Researcher: How does a binder grip a surface where greasy side chains lie beside charges of both signs? That is the problem posed by this site, built largely from helices and strands, on an antibiotic biosynthesis monooxygenase from Cystobacterineae.

The target sequence is: MSDERVEMTAFITAKPGKEVEIKAALNKLVAETVKEPGCILFRILEDLENPGRFVLWEIFQNRDALRVHMEKEHTRDYFSLGLTAGTQVMKLKTV

The starting binder, a nanobody, is: QVQLVESGGGLVQAGGSLRLSCAASGRTQSIFAMAWFRRAPGKEREFVAAIDFFGFDIYYTDSVKGRFTISRDHAKNTVSLQMNSLRPEDTAVYYCAAKSRYRIRIEGFSSWGQGTRVTVSA

The two are predicted to dock like this:
Amino acid sequence: MSDERVEMTAFITAKPGKEVEIKAALNKLVAETVKEPGCILFRILEDLENPGRFVLWEIFQNRDALRVHMEKEHTRDYFSLGLTAGTQVMKLKTV
Amino acid sequence: QVQLVESGGGLVQAGGSLRLSCAASGRTQSIFAMAWFRRAPGKEREFVAAIDFFGFDIYYTDSVKGRFTISRDHAKNTVSLQMNSLRPEDTAVYYCAAKSRYRIRIEGFSSWGQGTRVTVSA
């Protein structure tokens, strides 16, 4: 419904023992997602003090672009691997 | 495979409130939409409310708009239905459902709970 940009941060925790595999999966997800016309920003960072915990900062052109991203094969493949113990999402706006 | 377990049903007087909860377990990482459906005695199961992964898209059937609120808690892997201003016609078994498609259309839900009974007395 909104044509405004969608900005979010996801806090991602790897399942115990999946830390190496999830890094590879997240890097692949980033590489494919940045090719989407509706993707403005898609960066993954690892918490230096807590390996296996990641911050994903993402910006899409609008809610439709986010819906397209969520239906992409690369996105669905990432989630289907089941590598996370948890994912928490914060919806954001510029101050 | 995803397991869904509803709770919070019970007997309530008309005008009262109940909060239903649905806990998801198993392969919850691929749950992109969750919903509540209900089945009144002798009737077909009907859609009540749905919410997408992010909570951007929320949809209600007309008869519950303004009275029911769906919400999702990713940390707890739960979806809730706050039901206010309850009426006798809300009496039904309420089912939690989930699907791996992001769009919240009322079709394509593939994982279902066992249901929780809500009875609203006049």

Modeller: Every structure and binding outcome here is a computed prediction, not a measurement. Numbering runs sequentially along each chain, with no antibody scheme. Each round mutates the incumbent, meaning the best binder so far, and is judged against it.

Researcher: Suppose someone swaps in Arg27Tyr, in CDR1. Would that be an upgrade for binding?

Modeller: No, a predicted downgrade. Arg27 hydrogen-bonds to the backbone of the target's Ser80, which a stiffer tyrosine may struggle to reach. The variant has no reliable pose, so its contacts are unknown.

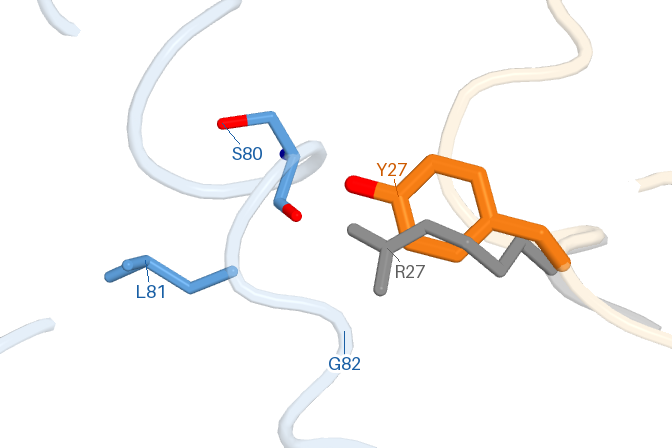
Arg27Tyr overlaid on the earlier pose near target Ser80, Leu81 and Gly82, with the old side chain gray, the new one orange and target residues blue. Dashes in these pictures mark polar contacts in a single prediction; the discussion ignores those that don't recur across predictions.

Researcher: True or false: Gln29Phe in CDR1, with Phe54Leu in CDR2, would boost affinity.

Modeller: False; predicted affinity falls steeply. Gln29 rests against target Gly82 and hydrogen-bonds to the Thr84 backbone, while Phe54 covers the target's nonpolar Met8, Leu66, Met70 and Val89. Phenylalanine cannot supply glutamine's side-chain bond, but the variant's placement is uncertain and neither mutation can be blamed alone.

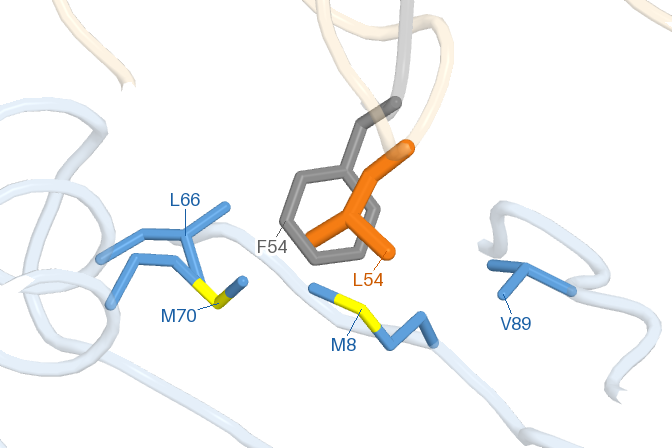
Phe54Leu beside target Met8, Leu66, Met70 and Val89.

Researcher: True or false: Arg27Tyr with Asp57Tyr, in CDR2, makes a weaker binder.

Modeller: True, much weaker in the prediction, with no dependable pose. Asp57 forms salt bridges with the target's Arg63 and Arg67, which neutral tyrosine cannot do. Since Arg27Tyr alone costs less, losing that charge probably adds to the damage.

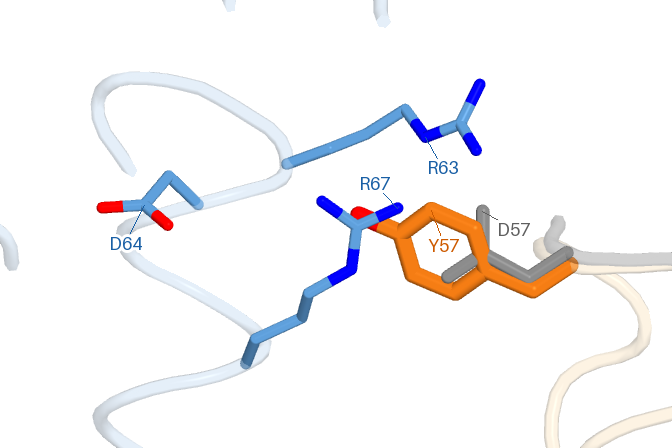
Asp57Tyr overlaid on the earlier pose near target Arg63, Asp64 and Arg67.

Researcher: With Arg101Lys and Tyr102Phe, both in CDR3, is binding tightened or loosened?

Modeller: Greatly loosened, by the look of the prediction. Arg101 makes a salt bridge with target Glu71 and lies against Arg76. The binder's Tyr102 leans on target Arg67 and Met70, its backbone bonding to Glu71. Both mutations seem conservative, yet the variant cannot be placed with confidence, and their effects cannot be separated.

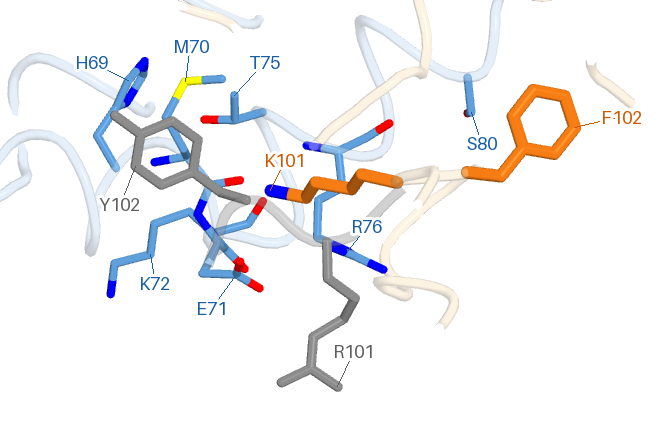
Arg101Lys and Tyr102Phe overlaid on the earlier pose near target Met70, Glu71 and Arg76.

Researcher: Suppose Arg101Tyr goes in alone. Is that an upgrade?

Modeller: No, a large computed downgrade, without a trustworthy pose. Tyrosine removes a positive charge close to the target's Arg76, but forfeits the salt bridge to its Glu71. I infer that the attraction matters more than the repulsion.

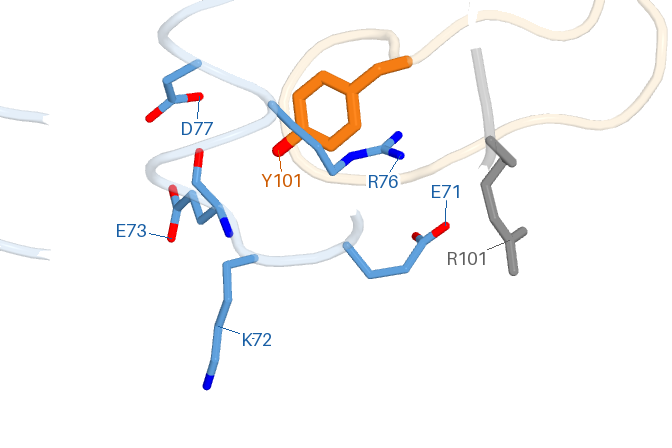
Arg101Tyr overlaid on the earlier pose near target Glu71, Glu73 and Arg76.

Researcher: True or false: Phe32Met, in CDR1, would raise affinity.

Modeller: True, predicted affinity goes up, and this becomes the incumbent. Phe32 touches the target's Met70 and Phe79, whereas methionine touches only Phe79. A lost contact hardly explains a gain, though a flexible nonpolar chain may fit more comfortably than a ring.

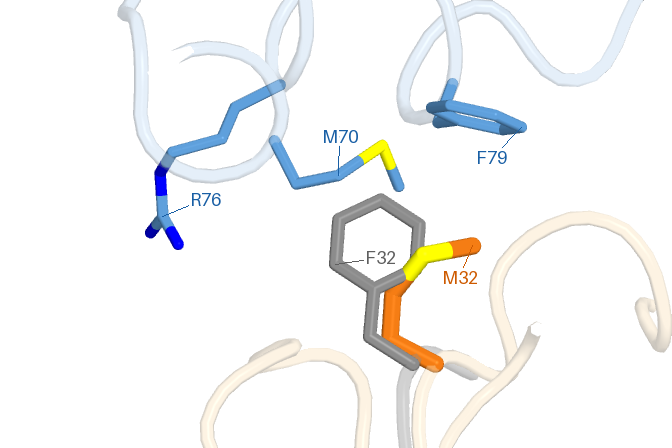
Phe32Met beside target Met70, Arg76 and Phe79.

Researcher: True or false: Phe54Leu by itself weakens the binder.

Modeller: False; modelled binding barely shifts, and Phe54 stays. Leucine reaches the same target residues, Met8, Leu66, Met70 and Val89, although the backbone hydrogen bond to Lys91 disappears. Similar nonpolar coverage apparently suffices to match phenylalanine here.

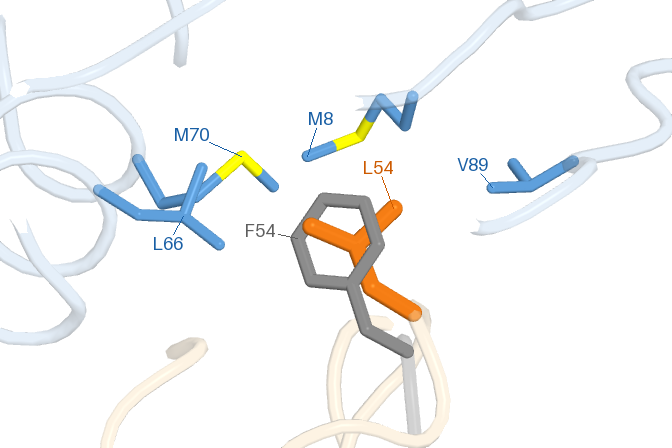
Phe54Leu among target Met8, Leu66, Met70 and Val89.

Researcher: With Phe54His and, in CDR3, Arg103His, does binding tighten or loosen?

Modeller: It is predicted to tighten, and both are carried forward. His54 keeps the contacts with target Met8, Leu66 and Met70 and the backbone bond to Lys91, but leaves Val89. Arg103 touches target Glu71 and bonds to it through the backbone, while His103 has no lasting contact. The binder's Arg101 also stops resting on target Arg76. These losses don't explain the gain, and neither mutation earns sole credit.

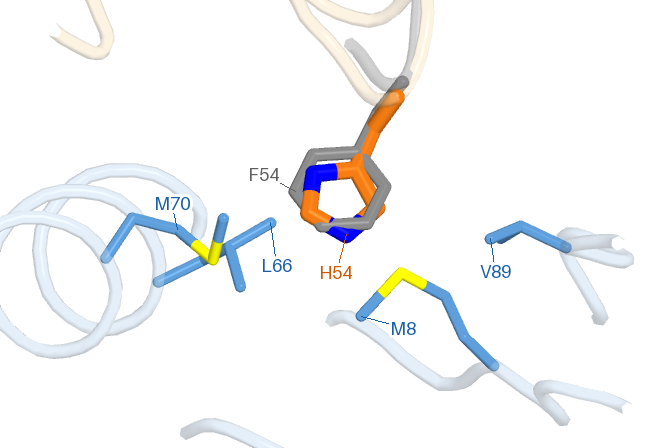
Phe54His beside target Met8, Leu66, Met70 and Val89.

Researcher: Suppose someone now swaps in His54Leu. Would binding be upgraded?

Modeller: No, heavily downgraded in the model. Leucine picks up target Val89 but drops the backbone bond to Lys91, and the binder's Phe53 loses its own contact with Val89. Leucine matches phenylalanine earlier without that bond, so the bond alone is a poor explanation. Histidine's compact, polar ring may seat the loop better, at least with His103 present.

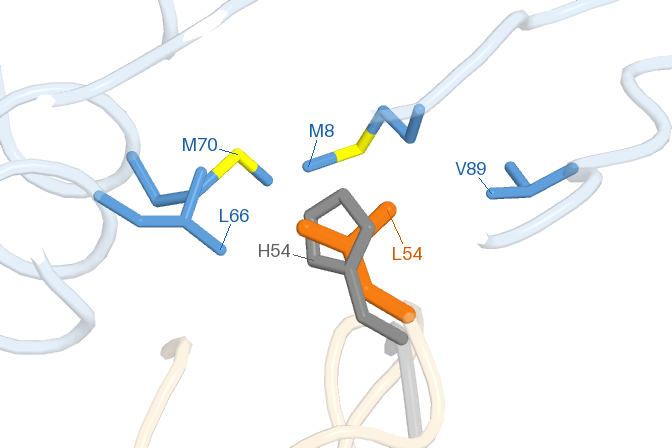
His54Leu beside target Met8, Leu66, Met70 and Val89.

Researcher: True or false: Ser30Met in CDR1, with Phe56Ser in CDR2, would boost affinity.

Modeller: False; expected affinity drops sharply, and no convincing pose emerges. Ser30 only grazes target Phe79. Phe56 nestles against the target's Val6, Met8, Arg63, Leu66 and Lys91, with a backbone bond to Arg63. Small, polar serine is unlikely to fill that space, though the methionine could also hurt.

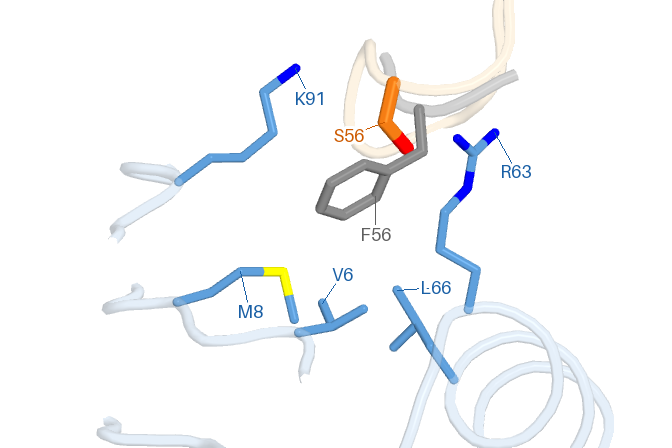
Phe56Ser overlaid on the earlier pose near target Val6, Met8, Arg63, Leu66 and Lys91.

Researcher: True or false: Gln29Asn makes the binder weaker.

Modeller: True, it is predicted to become far weaker. Asparagine keeps the amide but is one carbon shorter, which might disturb the contacts with target Gly82 and the Thr84 backbone. Without a reliable pose, that remains a guess.

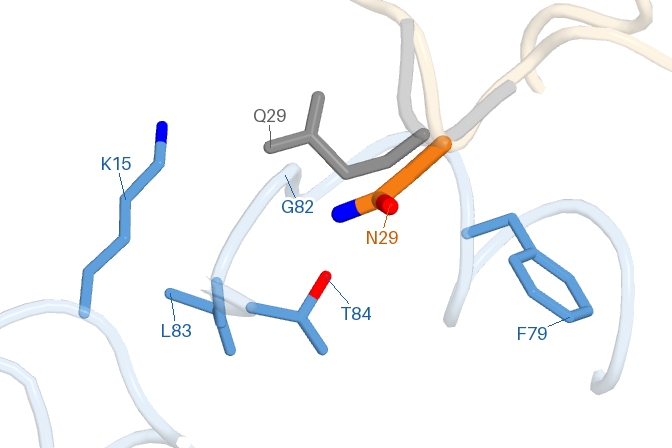
Gln29Asn overlaid on the earlier pose near target Phe79, Gly82 and Thr84.

Researcher: With Ser100Phe, in CDR3, is binding tightened or loosened?

Modeller: Loosened considerably, going by the model. Ser100's backbone hydrogen-bonds to target Arg76, while phenylalanine finds no stable partner. Elsewhere, the binder's Gln29 trades target Gly82 and Thr84 for Gly86 and Thr87, its Arg27 approaches the like-charged target Lys15, and its Phe53 leaves target Val89. The added bulk seems to shift the wider interface.

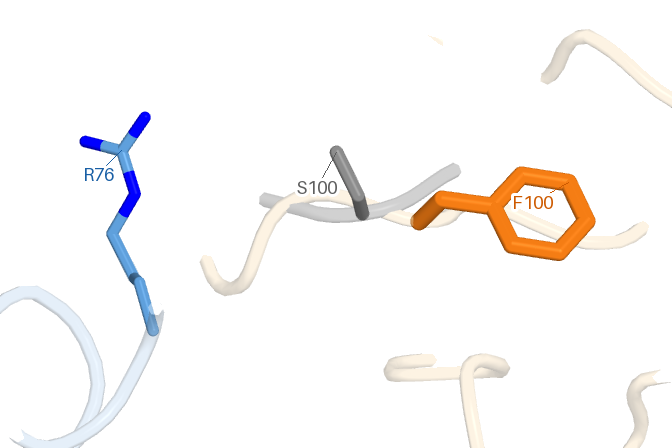
Ser100Phe beside target Arg76.

Researcher: Suppose Gln29Thr is swapped in. Is that an upgrade?

Modeller: No, a severe predicted downgrade. Short, branched threonine may not reproduce glutamine's bond to the target's Thr84 backbone in this incumbent. The pose is too uncertain to show what it does instead.

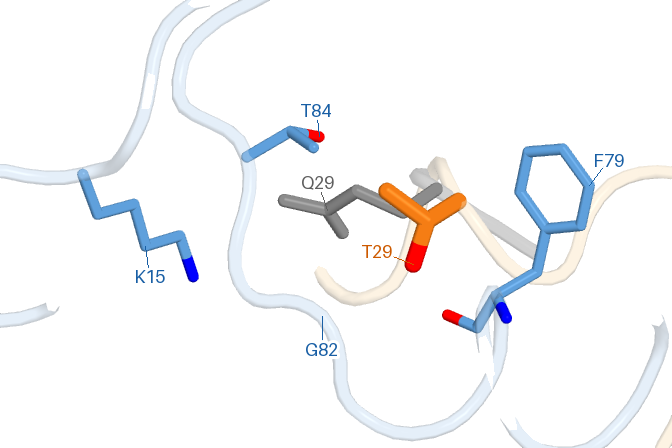
Gln29Thr overlaid on the earlier pose near target Lys15, Phe79, Gly82 and Thr84.

Researcher: True or false: Arg101Lys with Tyr102Leu would increase affinity.

Modeller: False; computed affinity goes far down, with the placement unresolved. Lysine keeps the charge but lacks arginine's flat, forked end for pairing with target Glu71, and leucine offers no ring to the target's Arg67 and Met70. Arg101Lys features in both unfavorable pairs at these positions, but never alone, so the blame stays open.

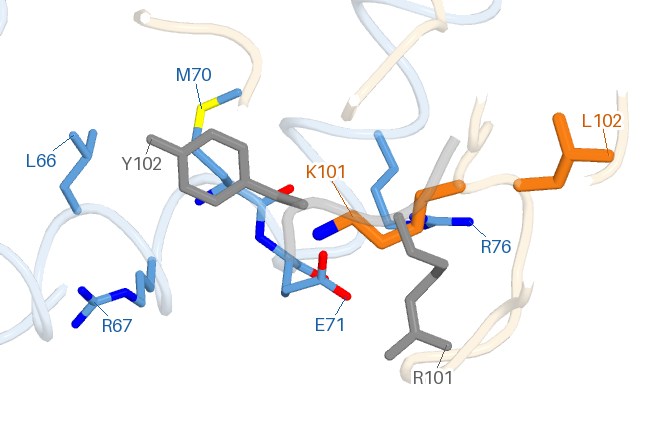
Arg101Lys and Tyr102Leu overlaid on the earlier pose near target Arg67, Met70, Glu71 and Arg76.

Researcher: True or false: Lys99Gln, in CDR3, makes a weaker binder.

Modeller: False, it becomes a stronger predicted binder and the new incumbent. Neither residue holds a steady contact with the target. However, the binder's Arg101 settles against target Arg76 again and its His103 gains a backbone bond to target Glu71, while its Phe53 loses target Val89. The benefit looks indirect, perhaps because removing a charge changes how CDR3 sits.

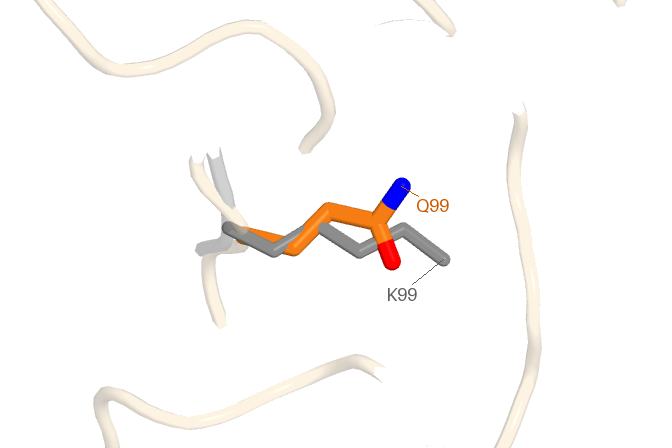
Lys99Gln, with no target residue near enough to be drawn.

Researcher: With Tyr102Trp, is binding tightened or loosened?

Modeller: Much loosened, according to the prediction. Tyrosine fits against target Arg67 and Met70 while its backbone bonds to Glu71. Tryptophan's larger double ring may not suit that space, though there is no credible pose to confirm it.

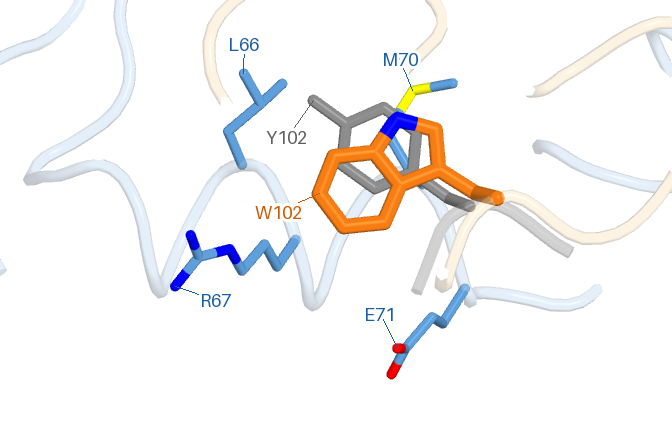
Tyr102Trp near target Leu66, Arg67, Met70 and Glu71.

Researcher: Suppose Gln29Thr goes into this incumbent, which carries Gln99. Would that be an upgrade?

Modeller: No, more of a wash for predicted binding, so Gln29 stays. Threonine still touches target Gly82 and bonds to the backbone of Phe79 instead of Thr84. The binder's Gly55 also gains a backbone bond to target Lys91. The same mutation is very costly with Lys99, so tolerance here apparently depends on the rest of the binder.

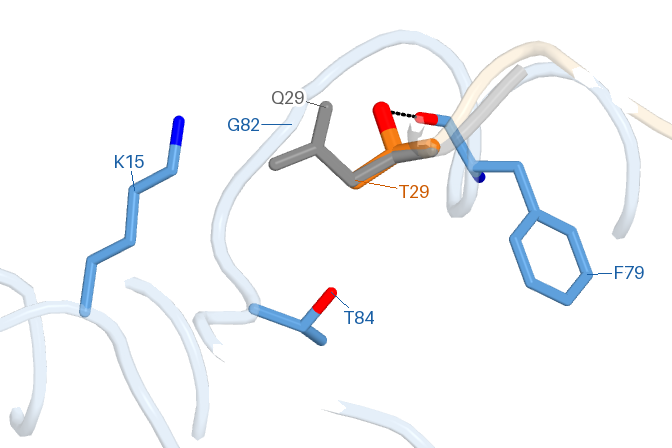
Gln29Thr beside target Lys15, Phe79, Gly82 and Thr84.

Researcher: True or false: Arg27Gln would boost affinity.

Modeller: False; modelled affinity goes down. Glutamine loses the bond to the target's Ser80 backbone and finds no lasting replacement. The binder's His54 gains contact with target Val89, and its Gly55 a backbone bond to target Lys91, seemingly without compensating. With tyrosine also unfavorable, arginine's reach or charge probably matters.

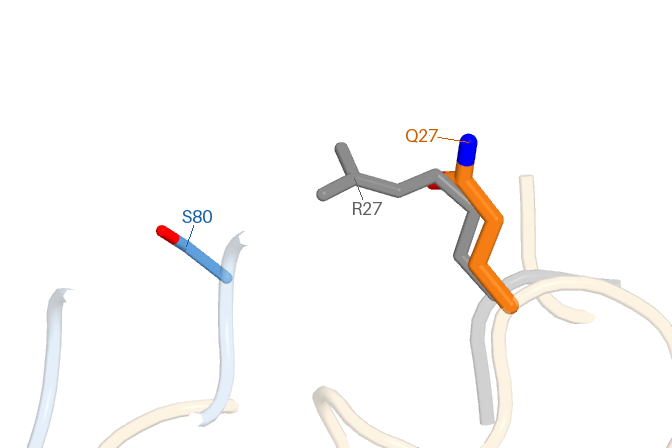
Arg27Gln beside target Ser80.

Researcher: Which design comes out best overall?

Modeller: The one carrying Phe32Met, Phe54His, Lys99Gln and Arg103His. Its predicted binding is far better than the starting binder's, with moderate confidence in the modelled interface.

Its sequence is: QVQLVESGGGLVQAGGSLRLSCAASGRTQSIMAMAWFRRAPGKEREFVAAIDFHGFDIYYTDSVKGRFTISRDHAKNTVSLQMNSLRPEDTAVYYCAAQSRYHIRIEGFSSWGQGTRVTVSA

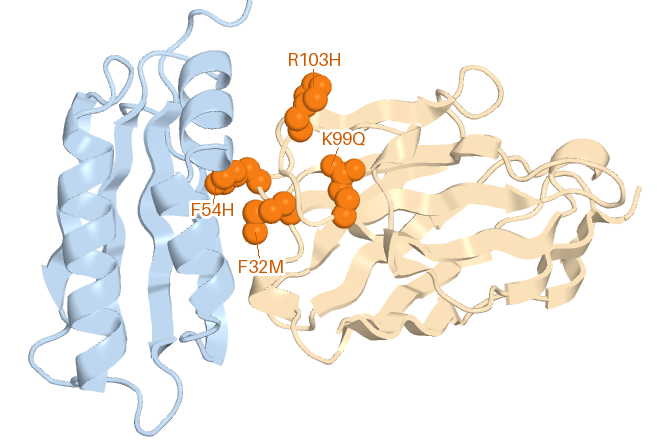
The whole final complex, with the target pale blue, the binder pale orange and side chains that differ from the start as orange spheres.

Researcher: So what does this target want from a binder?

Modeller: The predictions favor covering its nonpolar patch while pairing with the charges nearby. In CDR2, that means a compact ring, His54, over target Met8, Leu66 and Met70, a large nonpolar Phe56 against target Val6 and Leu66, and an acidic Asp57 facing target Arg63 and Arg67. In CDR3, they favor Arg101 for the salt bridge to target Glu71, Tyr102 against target Arg67 and Met70, and neutral Gln99 away from direct contact. His103 is retained, but its own contribution is unknown.

In CDR1, they favor flexible Met32 on target Phe79 and hydrogen-bond donors for the target's backbone: arginine at binder position 27 and glutamine at 29, where threonine is tolerated only with Gln99 present. They argue against tyrosine in place of the salt-bridging residues and against extra bulk at binder positions 100 and 102. They also discourage assuming that a similar side chain is a safe substitute, or that a mutation behaves alike in every incumbent.